The site on this plant glutaredoxin posed a mixed chemical problem. It offered nonpolar surface at F37, F92, W76 and P77, alongside the positive charges of K27 and R67 and the negative charge of D93. A binder had to cover the former while finding partners for the latter.

The target sequence was: MGTDVKLRADSAIDRLVKENKVVAFIKGSRSAPLCGFSQRVVGILENQGVDYESVDVLDEGYNSGLRETLKKYSNWPTFPQIFVNGELLGGFDILSSMQEKGELSSLSKK

The starting design, an 86-residue helical minibinder, was: MSKEEIIDEYEKKLLKEVRKNKYKSREEKKNLLLEFAKEAAKDLGLESKLAEINKYIEDYAELVWNSDDFEDHALMLIMKFRRLVQ

Folding the sequences together gives this model.
Amino acid sequence: MGTDVKLRADSAIDRLVKENKVVAFIKGSRSAPLCGFSQRVVGILENQGVDYESVDVLDEGYNSGLRETLKKYSNWPTFPQIFVNGELLGGFDILSSMQEKGELSSLSKK
Amino acid sequence: MSKEEIIDEYEKKLLKEVRKNKYKSREEKKNLLLEFAKEAAKDLGLESKLAEINKYIEDYAELVWNSDDFEDHALMLIMKFRRLVQ
Repeated sequence: MGTDVKLRADSAIDRLVKENKVVAFIKGSRSAPLCGFSQRVVGILENQGVDYESVDVLDEGYNSGLRETLKKYSNWPTFPQIFVNGELLGGFDILSSMQEKGELSSLSKK
Repeated sequence: MSKEEIIDEYEKKLLKEVRKNKYKSREEKKNLLLEFAKEAAKDLGLESKLAEINKYIEDYAELVWNSDDFEDHALMLIMKFRRLVQ
């Protein structure tokens, strides 16, 4: 029964998204986003008071290949990616649409 | 060709154009997507949705900080088309 880094990375992603209500995979950190879409996602989540975990997908020192692993895991080709209750919600445009419709309150509830 | 196959071909064409135009201004990148959407909507029978598609492009153009974001914006547009034909 063999192991390899890619399979471990997949398992780590699965655990993270299932153990935390909201996980945002963004470009940059939550304090210093590196793209406009990620900046807007952080802004939406912070303004709503959502308790979330963030992961910087550009941090090559942490887990090289994370972006490609996540695209395969989620079947979603862009970043940011937001997971809620272990399932992909979508990217920035989906979250922004929910904000416009007043549908974000469920994300801030414990 | 099915609508999904049409979108696949447009995705290939768009990503090629995105690479060719990665150093263009934010306005020029936005206009590239607007023209692309007009052609794709005609081929997909989505002319009644073009105002919605254009608003989508216009609203998010300012969030494109670099060429990596431009590619994401283009792919978001392609995924928008995929949702609209379902």

Every structure and binding change here was a computer model's prediction rather than a laboratory observation. Each trial mutated the template, the best design up to that point.

The first trial was D72E, in the binder's fourth helix. The aspartate formed a salt bridge with target K27, lay against T78 and hydrogen-bonded to the backbone of F79. The modelled interaction got much weaker. No reliable binding arrangement emerged, perhaps because the longer side chain did not fit in this particular template.

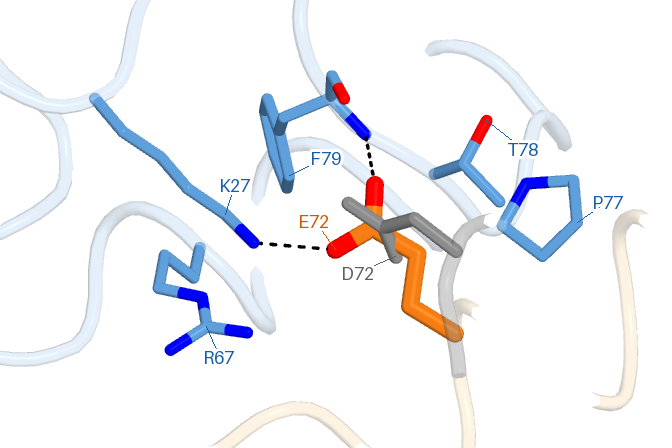
D72E near target K27, R67, T78 and F79, with the old side chain gray, the new one orange and target residues blue. Throughout, dashed lines are the polar contacts of just the one model drawn; the description keeps to bonds found in a majority of the models.

Trial 2, D68N, neutralized a fourth-helix aspartate that bridged target K27 and R67. It underperformed in silico. Both salt bridges gave way to neutral contacts with target K27 and C35, and although binder N66 and D69 gained hydrogen bonds, L63 lost its own. The negative charge probably mattered here.

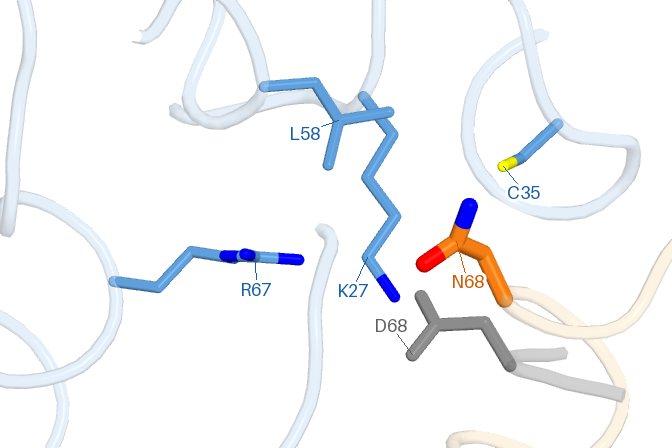
D68N beside target K27, C35 and R67.

Trial 3 combined Y60L+D69P+D72Y. Binder Y60, in the third helix, rested on target F92 and D93, while both aspartates paired with target K27. The variant was predicted to bind far more weakly, and could not be placed reliably. Losing two acids and putting proline in a helix were both plausible causes.

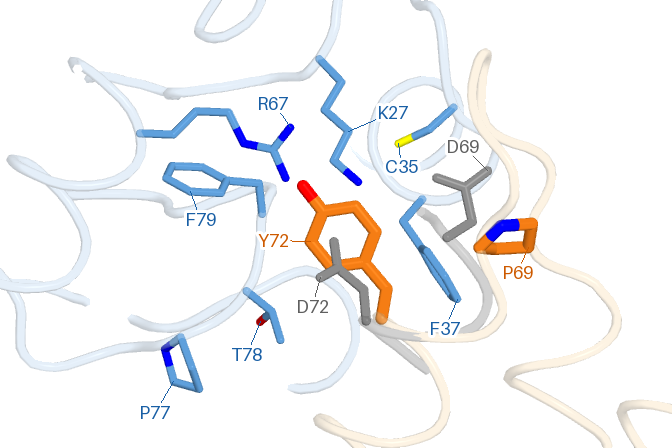
D72Y and D69P superimposed on the template's pose, near target K27, C35 and T78.

In trial 4, W65K replaced a loop tryptophan spread across target L34, C35, G36 and Q39. The modelled interaction weakened. Lysine touched G36 and hydrogen-bonded to Q39 but left the other two, suggesting that a slender chain could not substitute for the broad ring.

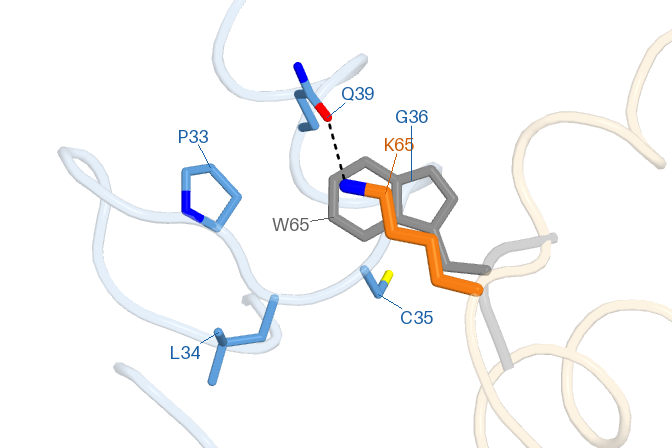
W65K beside target L34, C35, G36 and Q39.

Trial 5 was L63M, in the third helix. The leucine nestled among target G36, F37, R40 and F92, and its backbone hydrogen-bonded to that of G36. Methionine underperformed in silico. It kept all those contacts, though binder Y56 no longer leaned on target D93, so leucine's particular shape may have counted.

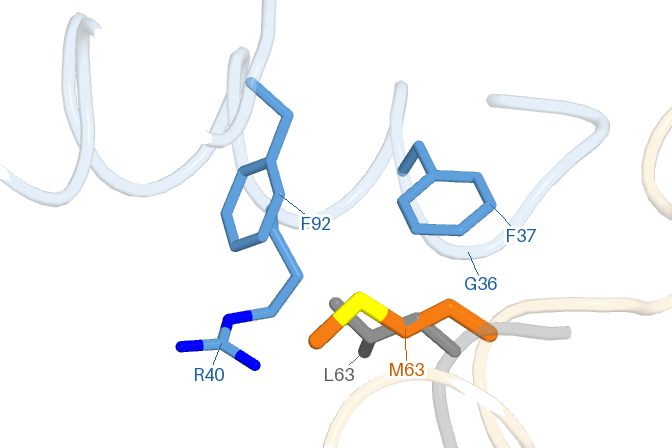
L63M among target G36, F37, R40 and F92.

Y56F, in trial 6, removed a third-helix hydroxyl that hydrogen-bonded to target D93. Predicted binding was essentially unchanged. Phenylalanine made no lasting target contact, so that bond apparently contributed little in this template, which was kept.

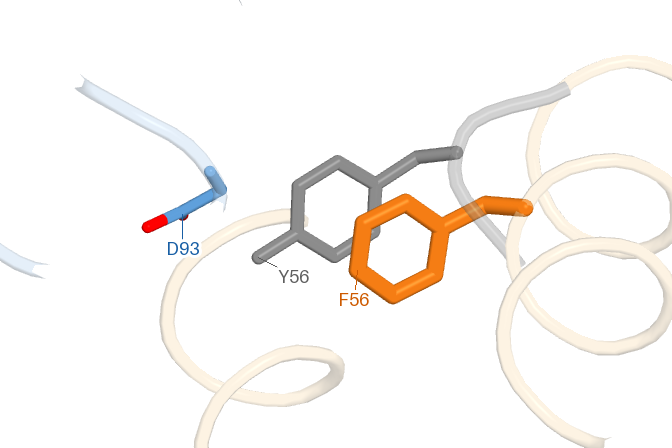
Y56F near target D93.

Trial 7, L63F, returned to the leucine lying against target G36, F37, R40 and F92. This variant was predicted to bind more weakly. The ring kept the same partners and backbone bond, so the contacts did not explain the loss.

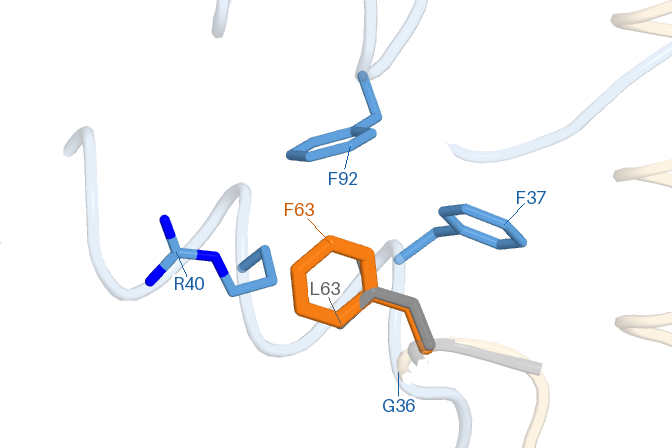
L63F among target G36, F37, R40 and F92.

Trial 8 made A40I, at a second-helix alanine with no lasting target contact. The modelled interaction got stronger, and A40I entered the template. Isoleucine stayed clear of the target too. It may have improved the binder's internal packing, but the interface contacts offered no explanation.

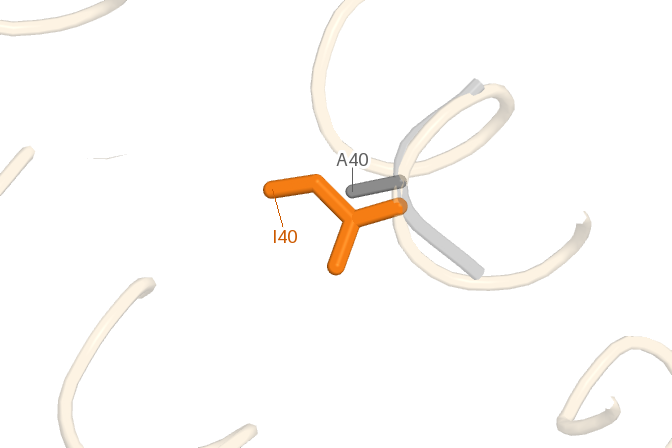
A40I, with no target residue close enough to show.

In trial 9, M79Y changed a fourth-helix methionine lying on target W76 and P77. It underperformed badly in silico. Tyrosine kept only W76, and binder Y56, Y60 and M76 each lost a contact with target D93. The rigid ring probably shifted the fit well beyond its own position.

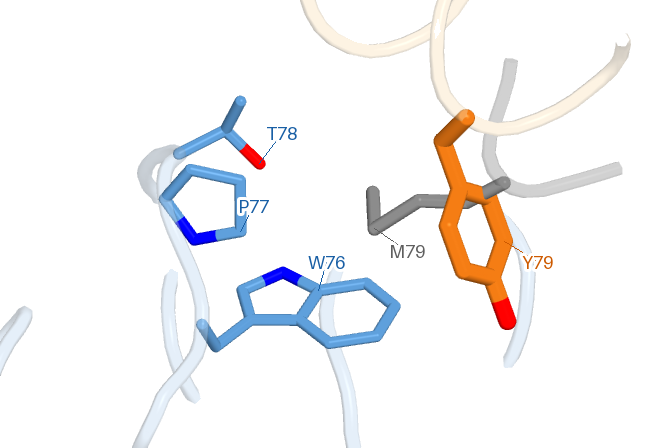
Binder M79Y beside target W76, P77 and T78.

Trial 10 joined Y56H+Y60W+D72N. Both tyrosines touched target D93, with Y60 also on F37 and F92, and binder D72 engaged target K27, T78 and F79. The modelled interaction became far weaker, leaving no dependable complex. The lost charge or the tryptophan's bulk might have been responsible, but their effects were not separated.

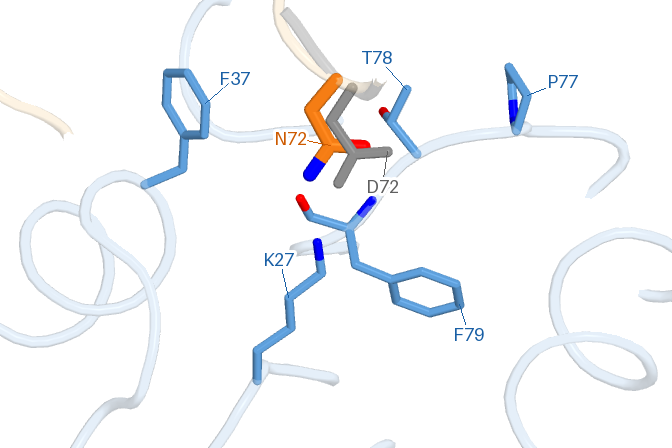
D72N superimposed on the template's pose, near target K27, T78 and F79.

Trial 11 was Y23K+Y60H+D72E. Binder Y23 sat in a loop off the interface, Y60 covered target F37, F92 and D93, and D72 paired with target K27. The combination outperformed the template in silico, and all three mutations were carried forward. Histidine kept both aromatic partners and hydrogen-bonded to D93. Glutamate retained the aspartate's contacts and also reached target R67, while K23 remained uninvolved. These added polar bonds plausibly helped, though no single mutation could be credited. D72E alone had done poorly in the starting design, so its effect seemed to depend on the surrounding sequence.

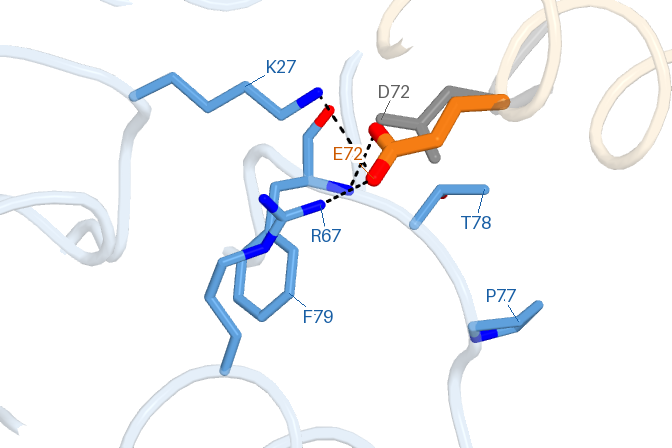
D72E near target K27, R67, T78 and F79.

Trial 12 brought E17I+H73S+K80A. Binder E17, in the first helix, and K80, in the fourth, had no lasting target contacts, and H73 only grazed target F37. The variant was predicted to bind more tightly and became the template. Serine settled against F37, binder M76 gained target T78, and the other two positions stayed off the interface. The smaller residue at 73 may have allowed a closer fit, although its effect was not isolated.

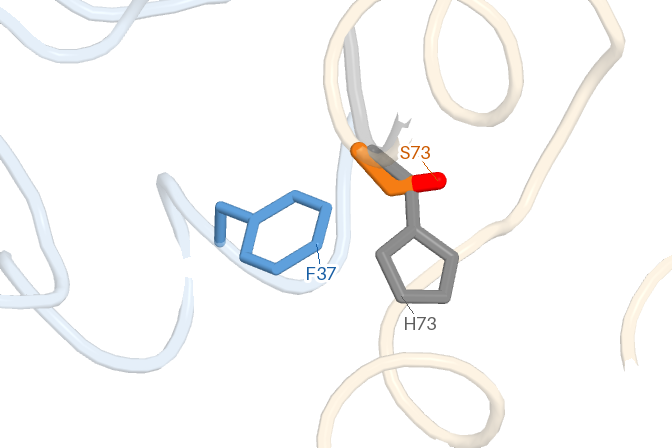
H73S beside target F37.

Trial 13, L63I, tested an isomer of the leucine bonded through its backbone to target G36. The modelled interaction weakened sharply. Isoleucine touched the same residues but lost that bond, and the salt bridges from binder D69 and R83 to target K27 and D93 disappeared. Branching next to the backbone probably disturbed the alignment.

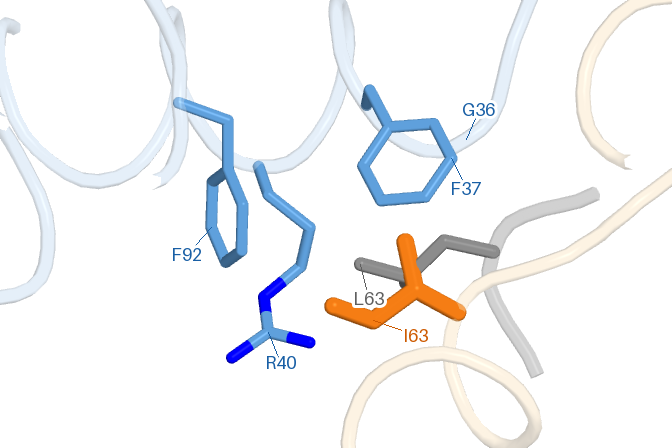
L63I among target G36, F37, R40 and F92.

Trial 14 combined K55D+W65M+S73L. Binder K55, in the third helix, was off the interface, W65 spanned target L34, C35, G36 and Q39, and S73 met target F37. The set underperformed in silico. Methionine reached only C35, leucine merely brushed F37, D55 found no partner, and binder R83 lost its salt bridge. As with W65K, reduced loop coverage was a likely contributor.

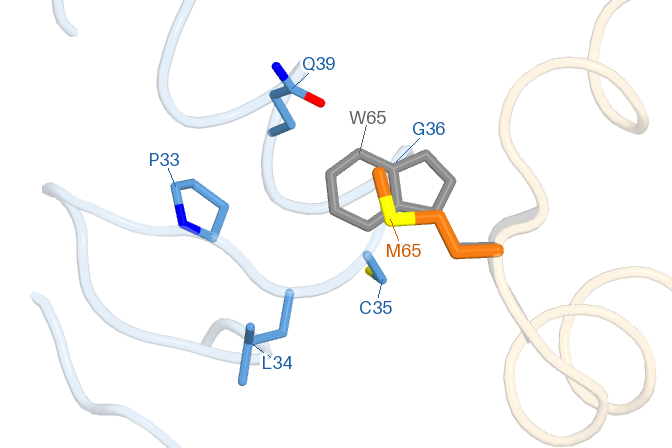
W65M beside target L34, C35, G36 and Q39.

Trial 15 was V64M+M76V+R83L. The loop valine touched target F37, binder M76 touched F37 and T78, and R83, in the fourth helix, paired with target D93. The result was predicted to bind much more weakly. M64 scarcely reached F37, V76 kept only T78, S73 slipped off F37 and L83 had no steady partner. Uncovering F37 and losing the salt bridge could both have hurt.

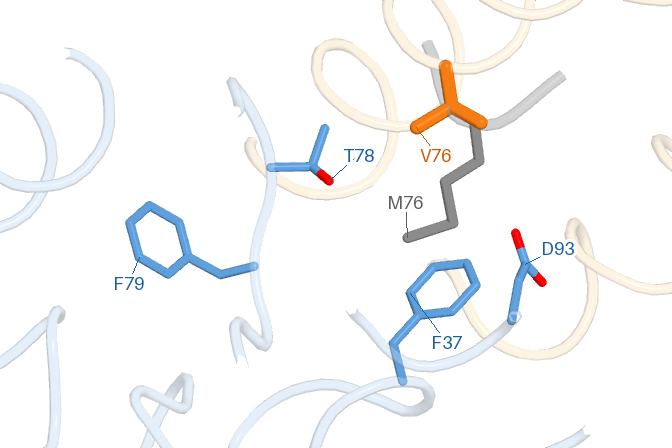
Binder M76V near target F37, T78, F79 and D93.

In trial 16, W65M+E72V+L75M altered the tryptophan over the target's L34 region, the glutamate bridging target K27 and R67, and a fourth-helix leucine on target T78. The modelled interaction got far weaker, with no trustworthy binding geometry. Removing the ring and the charge together may have left too little to anchor the binder.

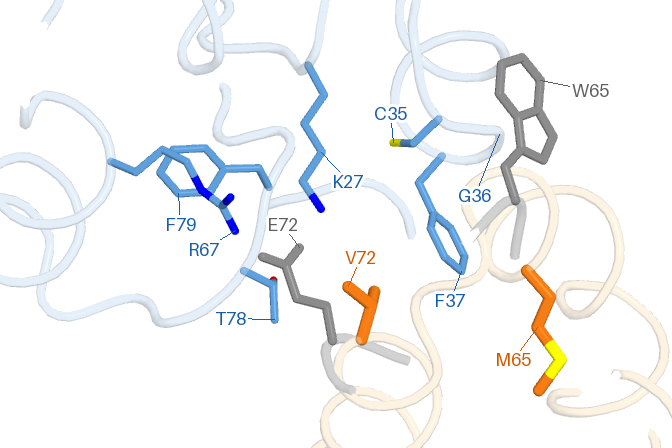
E72V and W65M superimposed on the template's pose, near target K27, C35, G36 and R67.

Trial 17 made Y56F+H60S+L75F. Binder Y56 and H60 both hydrogen-bonded to target D93, H60 also lay on F37 and F92, and L75 met target T78. The variant greatly underperformed in silico, and its placement was uncertain. Since Y56F had been tolerated earlier, the lost ring at 60 or the added bulk at 75 seemed likelier causes.

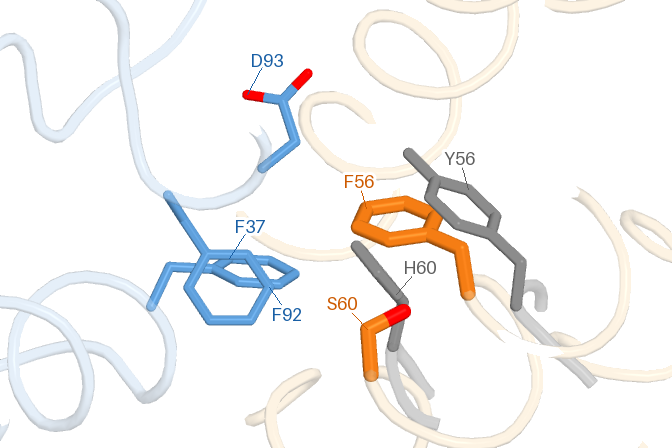
H60S and Y56F near target F37, F92 and D93.

The best design was therefore that of trial 12, carrying E17I+Y23K+A40I+Y60H+D72E+H73S+K80A. It was predicted to bind far more tightly than the starting design, through a confidently modelled interface.

Its sequence was: MSKEEIIDEYEKKLLKIVRKNKKKSREEKKNLLLEFAKEIAKDLGLESKLAEINKYIEDHAELVWNSDDFEESALMLIMAFRRLVQ

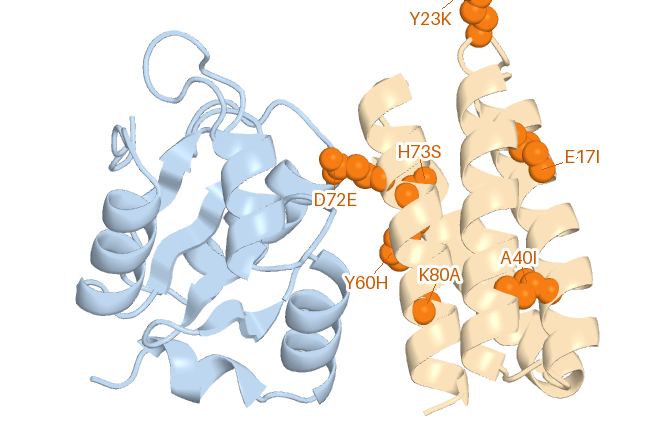
The whole final complex, with the target pale blue, the binder pale orange and side chains that differ from the start as orange spheres.

The predictions favored acids at binder positions 68, 69 and 72, facing the target's K27 and R67, with glutamate at 72 succeeding only alongside other mutations. On the nonpolar surface they favored leucine at 63 with its backbone bond to target G36, a broad tryptophan at 65, and a flexible methionine at 79 over target W76 and P77. Binder V64, a small S73 and M76 covered target F37, while H60 and R83 supplied polar partners for target D93, although these preferences rested on combined mutations. Isoleucine at 40 helped without touching the target.

The changes to avoid, in these models, were neutralizing the acids, trading the tryptophan for a slender chain, putting tyrosine at 79, and replacing L63, where methionine, phenylalanine and even the isomeric isoleucine all fell short.